Scientist: The target is a DUF3347 domain-containing protein from a Verrucomicrobiota bacterium.

Target sequence: MKLTSLATAVLAAVGLLFNTPLRSAEDSALMEPVKSILNHYLTIQTELAKDSVKGLDEHANAIAKAVKGDEMKMLSPEVAKQAETLAKAKDLKAAREAFKPLSASLIKYLADNKAGKGTYHEAYCPMVKASWLQKGKDIKNPYMGKEMPACGTLKN

Starting minibinder sequence: SMTPEEEELLEELSADPSLQDLKDLFEQMLSLAERLEAGTVPASDVIKSLRMLRGVVREYGTPEAERLLRIASERSPEAEEFRREERRRGGPPR

Predicted structure:
């Protein structure tokens, strides 16, 4: 249901309607713009796993724009800066280095909000000492790429 | 299931927080071996992982790291190519 400001205020006066059917905190944490941000992130994750930076700057800039435009400030402004650094990466190595802090920030967001379990999986590769998010359970390492695609373990 | 030697190493790595990086590496190799046994990763991925682990272990330069590499390399029968490489490193003088 798409709510306008006045319709929301009326429904708030009848508090039971907001709770039926209840949205979990997990569902609220994955609404726009966070859902779009995660989709752009996962596209970048997939390309890096293939040793590719195709479309990376466009997706990373979309993340930064979505974070900056979010009046609810669901994600830290630092995430926008991390995405901008990623968008400016000049080669695969620089992109992978910039991908690490962005990944850590999104992982922290999901953990703090107890969101995305079963949909997004945190993985960690001890060879590079870095984590990432991916949607499937088959490890697709964005830092090692094709050299060692299965490096990593799922935290869940 | 882990062998007694694997269990002993994991317990040793778990008891010392300064060895957390080695513990993480060992757990990853055990996970890869289990996935190889289950048929969900190819033997080539395990062999590539052992080659990368060898480089990391060399940087550590400790008995624990060398023992970790040996135990990990022996975990999977399919990793014989890697074990042959390790035997050649001690090959005849040039």
């Amino acid at each position: 249901m798409k709510l306008t400001s006045l319709a929301t205020a009326v429904l708030a006066a009848v508090g039971l309607l907001f709770n039926t059917p209840l949205r979990s905190a997990e569902d609220s944490a994955l609404m726009e713009p966070v859902k779009s941000i995660l989709n752009h992130y996962l596209t970048i994750q997939t390309e890096l796993a293939k040793d590719s930076v195709k479309g990376l700057d466009e997706h990373a800039n979309a993340i930064a724009k979505a974070v900056k435009g979010d009046e609810m400030k669901m994600l830290s402004p630092e995430v926008a800066k991390q995405a901008e650094t990623l968008a400016k990466a000049k080669d695969l190595k620089a992109a992978r280095e910039a991908f690490k802090p962005l990944s850590a920030s999104l992982i922290k967001y999901l953990a703090d909000n107890k969101a995305g379990k079963g949909t997004y999986h945190e993985a960690y590769c001890p060879m590079v000492k870095a984590s990432w998010l991916q949607k499937g359970k088959d490890i697709k390492n964005p830092y090692m790429g094709k050299e060692m695609p299965a490096c990593g373990t799922l935290k869940n | 299931s882990m062998t007694p030697e694997e269990e002993e190493l994991l317990e040793e790595l778990s008891a010392d927080p300064s060895l957390q990086d080695l513990k993480d590496l060992f757990e990853q190799m055990l996970s890869l071996a289990e996935r190889l046994e289950a048929g969900t990763v190819p033997a080539s991925d395990v062999i590539k992982s052992l080659r990368m682990l060898r480089g990391v272990v060399r940087e550590y330069g400790t008995p624990e790291a060398e023992r970790l590499l040996r135990i990990a390399s022996e975990r999977s029968p399919e990793a014989e190519e890697f074990r042959r490489e390790e035997r050649r490193r001690g090959g005849p003088p040039r």

The structures here are modeled, so every effect on binding is a prediction rather than a measurement.

Does L25F strengthen the binder's hold on the target?

Colleague: Yes, predicted binding is far stronger, and this mutant becomes the current lead. In the binder's second helix, both leucine and phenylalanine rest against target Pro126 and Met127, but the larger ring probably covers that hydrophobic patch better. Elsewhere, the binder gains contacts with target Glu147, Pro149 and Thr153, while its Met52 leaves target Met144.

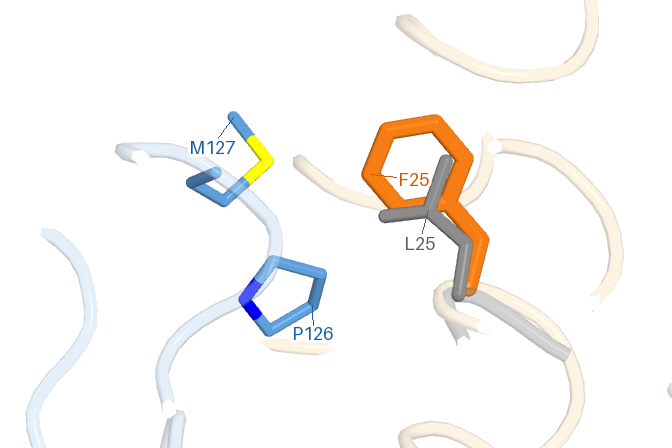
L25F beside target Pro126 and Met127, with the old side chain gray, the new one orange and target residues blue. Each close-up shows one of several predicted models, with close polar atoms joined by dashes; the text follows the consensus of the predictions, so the two can differ.

Scientist: Is the Q28L mutant a better binder than the current lead?

Colleague: Yes, it is predicted to be better, and it is kept. Leucine gives up glutamine's hydrogen bonds to target Thr153 and the Gly152 backbone but still sits against Pro126, Cys151 and Gly152. That largely nonpolar surface seems to reward hydrophobic packing over those bonds.

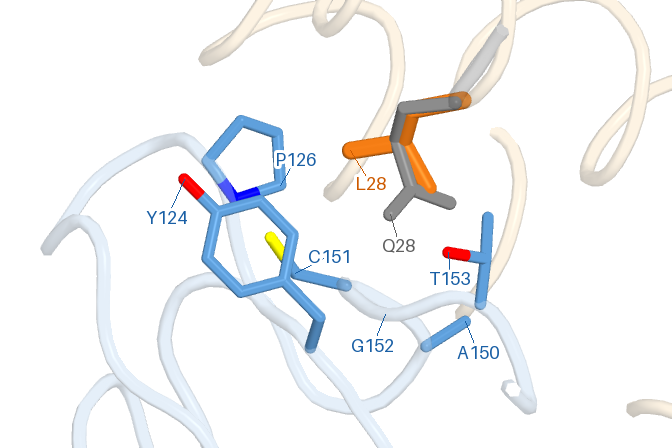
Q28L among target Pro126, Cys151, Gly152 and Thr153.

Scientist: Would L53S+V56A make the binder bind any differently?

Colleague: Yes, more strongly in the prediction, and both substitutions carry forward. In the binder's third helix, Leu53 touches target Met127, whereas Ser53 only grazes target Met148. Binder Ala56 keeps valine's contact with target Met127. Smaller side chains may let the helix settle more comfortably, though neither substitution can be credited alone.

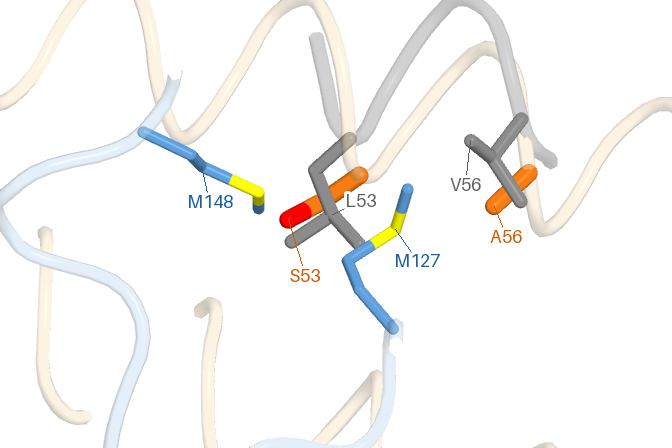
L53S+V56A near target Met127 and Met148.

Scientist: Does Q20E weaken or strengthen binding?

Colleague: It greatly weakens predicted binding, so the current lead stands. Binder Gln20, in the second helix, has no consistent target contact, and the mutant cannot be placed on the target with confidence. Extra negative charge near binder Asp21 and Asp24 might matter, but the contacts don't explain the loss.

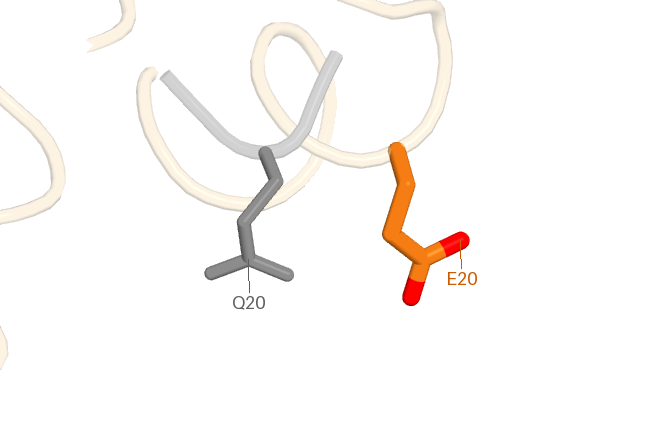
Q20E laid onto the earlier design's pose, with no target residue close enough to draw.

Scientist: Does L19N+T62S+P77A tighten the binder's grip?

Colleague: Yes, modeled binding strengthens, and this becomes the current lead. Binder positions 19 and 62 lie in loops and 77 in the fourth helix, none steadily touching the target before or after. Binder Ser49 loses contact with target Met148, which offers no clear reason for the gain.

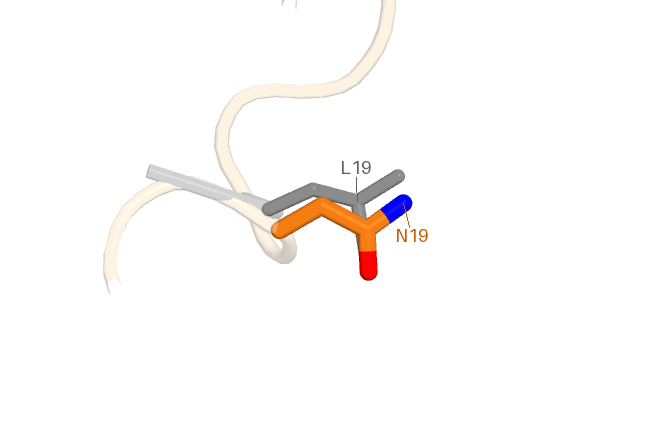
L19N, with no target residue near enough to show.

Scientist: Is the D24E+E27A+M52F mutant better than the current lead?

Colleague: No, it is predicted to be poorer and is dropped. Binder Glu24 gains a hydrogen bond to target Tyr124 but loses aspartate's contact with Pro126. Binder Ala27 no longer brushes target Lys155, and Phe52 meets target Glu147 and Met148 as methionine does. Binder Ser49 also loses its hydrogen bond to target Ala150. Any of these substitutions could be responsible.

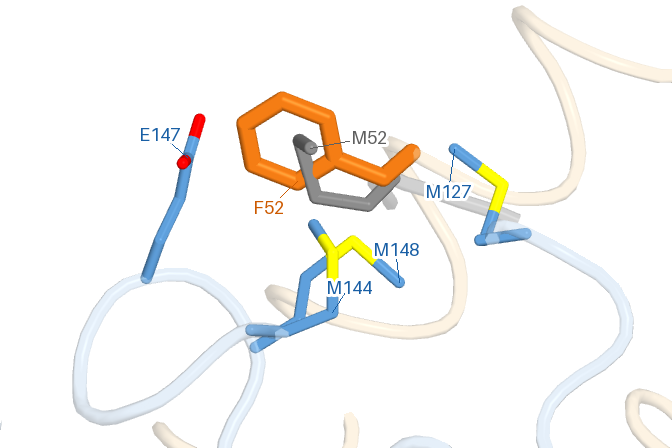
M52F beside target Met127, Met144, Glu147 and Met148.

Scientist: Would L28H change how well the binder binds?

Colleague: Yes, it is expected to bind more weakly, so leucine stays. Histidine keeps the contacts with target Pro126, Cys151 and Gly152 and adds a hydrogen bond to the Gly152 backbone, while binder Ser49 loses its hold on target Ala150. The new bond apparently cannot make up for putting a polar ring on this surface.

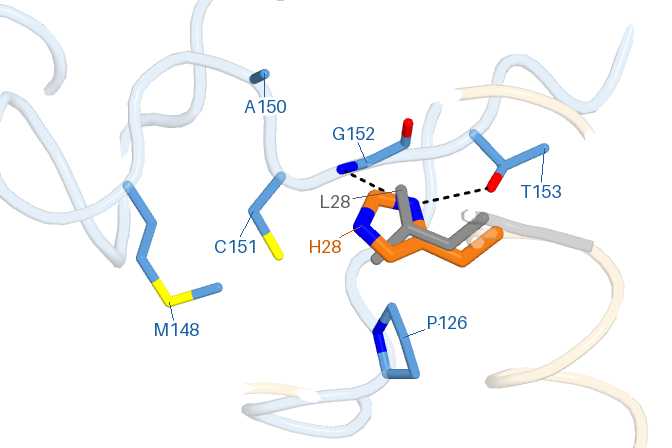
L28H with target Pro126, Ala150, Cys151 and Gly152.

Scientist: Does F25L weaken or strengthen binding?

Colleague: It weakens computed binding, and binder Phe25 is retained. The restored leucine reaches target Pro126 but misses Met127, supporting the idea that the ring helps by spanning both.

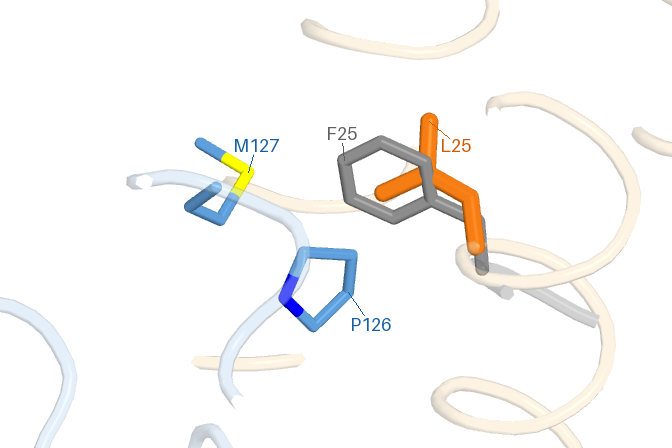
F25L next to target Pro126 and Met127.

Scientist: Does V46I strengthen the hold on the target?

Colleague: No, predicted binding stays roughly where it is, and valine remains. Either side chain in the binder's third helix only skims target Ala150, so the extra carbon probably has little to press against.

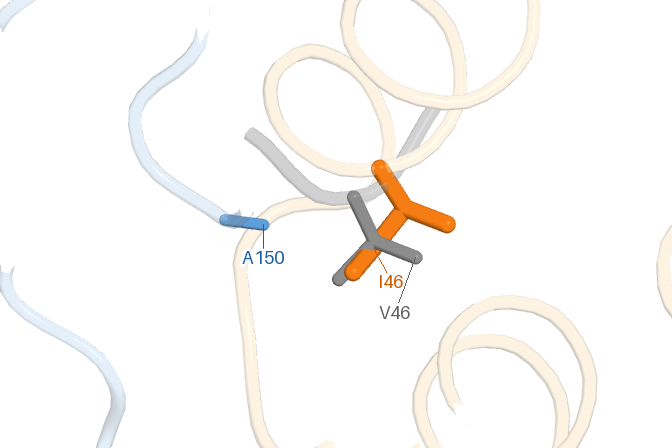
V46I near target Ala150.

Scientist: Does M52R make a better binder than the current lead?

Colleague: No, they are on par in the prediction, so methionine stays. Arginine still lies against target Met148 and trades packing against Glu147 for a salt bridge with it. The cost of taking those charges partly out of water may offset their attraction.

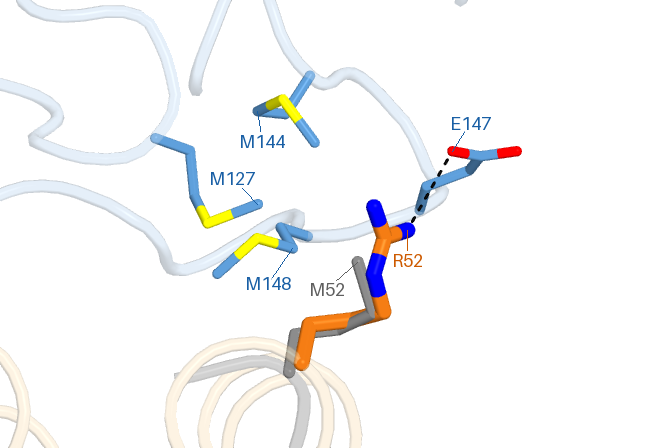
M52R among target Met127, Met144, Glu147 and Met148.

Scientist: Would the R35Q mutant bind any differently?

Colleague: Yes, more weakly as modeled, so it is set aside. Binder Arg35, in the second helix, hydrogen-bonds to the backbone of target Ala150 and Gly152. Glutamine makes no lasting contact, probably because it is too short to reach.

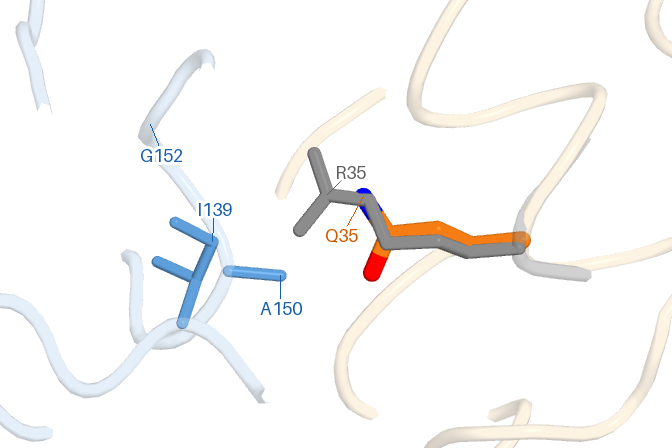
R35Q with target Ile139, Ala150 and Gly152.

Scientist: Does D21G weaken or strengthen binding?

Colleague: Neither; predicted binding is steady, and the current lead is unchanged. Glycine removes binder Asp21's salt bridge with target Lys129. That bridge may be worth little, or other shifts may compensate, including a new hydrogen bond from binder Asp24 to target Tyr124.

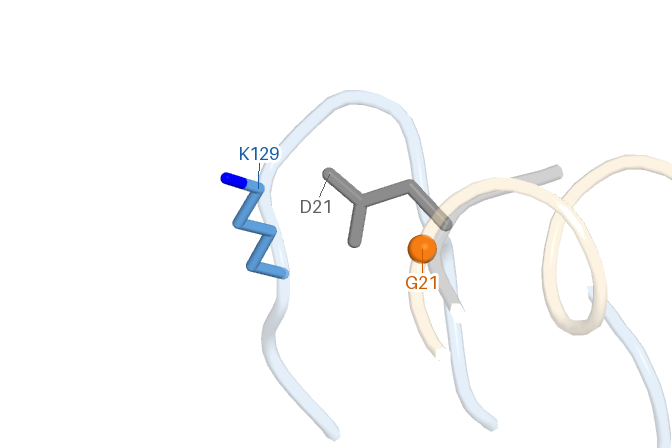
D21G beside target Lys129.

Scientist: Does S49A give the binder a firmer hold?

Colleague: No, computed binding is about the same, so serine stays. Alanine loses serine's packing and backbone hydrogen bond with target Ala150 and leans on Met148 instead. Binder Glu27 gains a salt bridge with target Lys155, and binder Lys48 a hydrogen bond to the target's Glu147 backbone, perhaps balancing the loss.

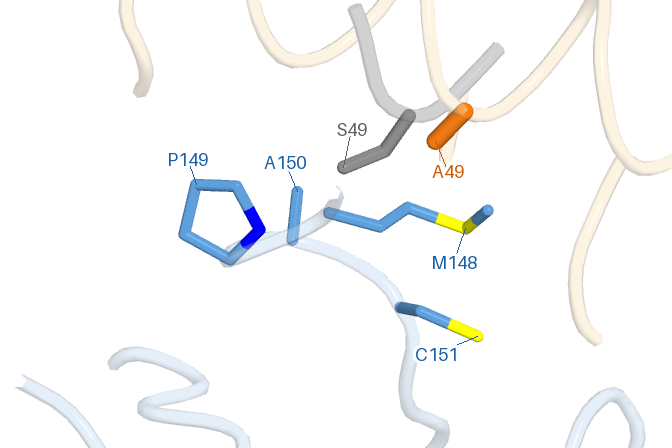
S49A alongside target Met148, Pro149, Ala150 and Cys151.

Scientist: Is the L28Y+L32M mutant a better binder than the current lead?

Colleague: No, it is predicted to be far poorer and is discarded. Binder Tyr28 keeps leucine's partners and also reaches target Met148, but Met32 only grazes target Ala150, which Leu32 packs against. Binder Asp45 and Ser49 lose target Pro149 and Ala150, respectively. Crowding by tyrosine is plausible, but the two substitutions cannot be separated.

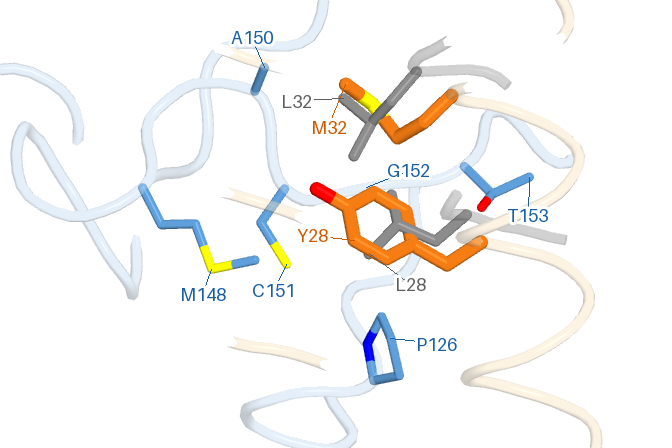
L28Y+L32M with target Pro126, Met148, Ala150, Cys151 and Gly152.

Scientist: Would R35P alter binding?

Colleague: Yes, predicted binding is far weaker, so arginine stays. The hydrogen bonds to the target's Ala150 and Gly152 backbone vanish, and binder Leu32 and Ser49 lose, respectively, their packing and hydrogen bond with target Ala150. Proline probably also distorts the helix, which would explain why it fares worse than glutamine.

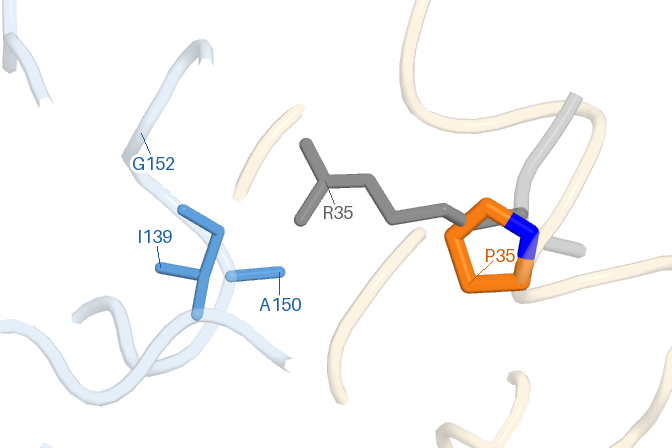
R35P near target Ile139, Ala150 and Gly152.

Scientist: Does L28Q weaken or strengthen binding?

Colleague: It weakens modeled binding, and the current lead keeps leucine. Glutamine recovers its hydrogen bond to the target's Gly152 backbone but no longer packs against that residue, and binder Ser49 parts from target Ala150. As with histidine, a polar side chain seems less suited here.

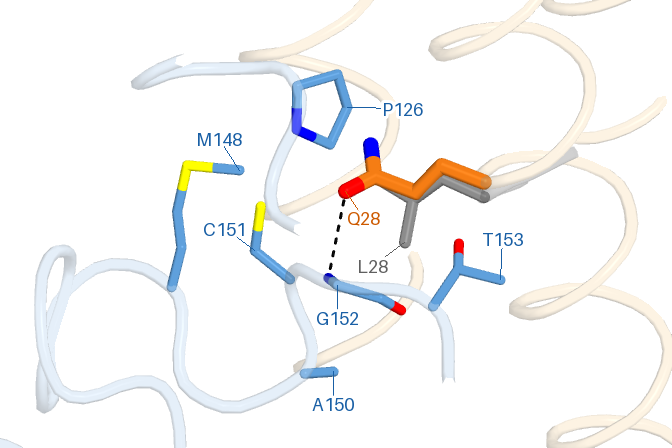
L28Q among target Pro126, Ala150, Cys151 and Gly152.

Scientist: Does L28V+D45L strengthen the binder's hold?

Colleague: No, predicted binding gets much weaker, and neither is adopted. The shorter Val28 on the binder misses target Cys151, while Leu45 touches target Pro149 as aspartate does. Binder Leu32 and Ser49 both lose target Ala150. Valine's limited reach may matter, but so may the charge removed at position 45.

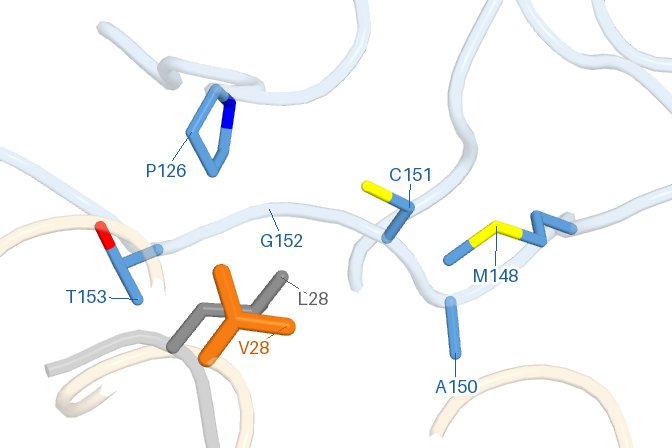
L28V beside target Pro126, Ala150, Cys151 and Gly152.

Scientist: Is the D24T+F25W+M52V mutant better than the current lead?

Colleague: No, it is predicted to be much poorer and is not kept. In the current lead, these positions meet target Tyr124, Pro126, Met127, Glu147 and Met148. The mutant has no reliable modeled placement, so its contacts cannot explain the result. Tryptophan may be too bulky, or the beta-branched threonine and valine may unsettle their helices.

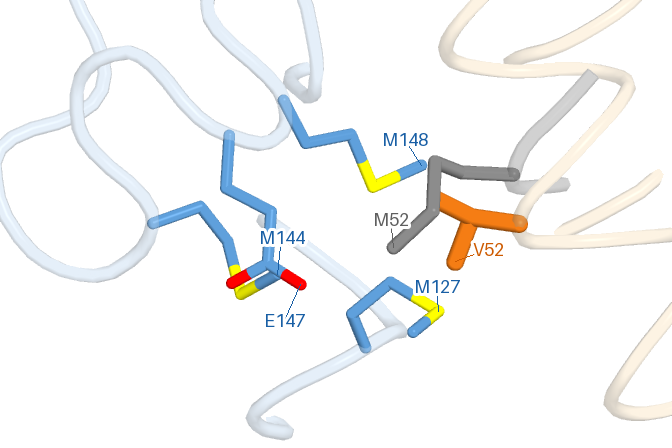
M52V laid onto the earlier design's pose, near target Met127, Met144, Glu147 and Met148.

Scientist: Which design is best overall?

Colleague: The one carrying L19N+L25F+Q28L+L53S+V56A+T62S+P77A. It is predicted to bind far better than the start, with a confidently modeled interface.

Final sequence: SMTPEEEELLEELSADPSNQDLKDFFELMLSLAERLEAGTVPASDVIKSLRMSRGAVREYGSPEAERLLRIASERSAEAEEFRREERRRGGPPR

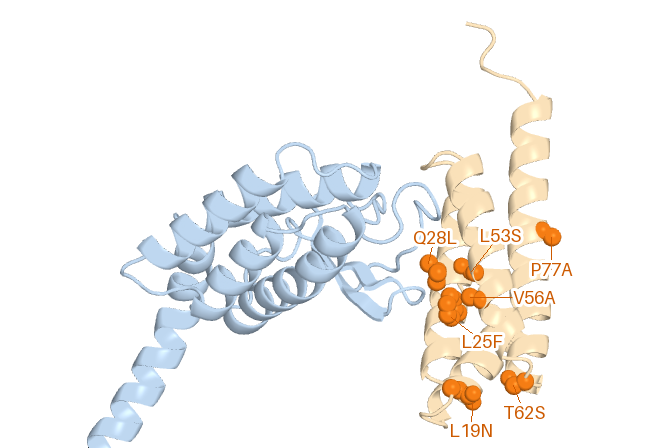
The final complex, with the target pale blue, the binder pale orange and side chains that differ from the start as orange spheres.

Scientist: What does this target want from a binder?

Colleague: The predictions favor well-fitted hydrophobic side chains on the binder's second helix: phenylalanine at 25 across target Pro126 and Met127, and leucine at 28 against target Pro126, Cys151 and Gly152. They also favor binder Arg35, a long hydrogen-bond donor that reaches the target backbone at Ala150 and Gly152. On the third helix, small residues at 53 and 56 are favored as a pair, while positions 46, 49 and 52 each tolerate the single substitution tried, as does 21 on the second.

The predictions argue against glutamine or histidine at binder position 28, glutamine or especially proline at 35, and glutamate at 20. Tyrosine and valine at 28 are also suspect, though each appears only alongside another substitution. An added hydrogen bond or salt bridge does not by itself improve predicted binding here.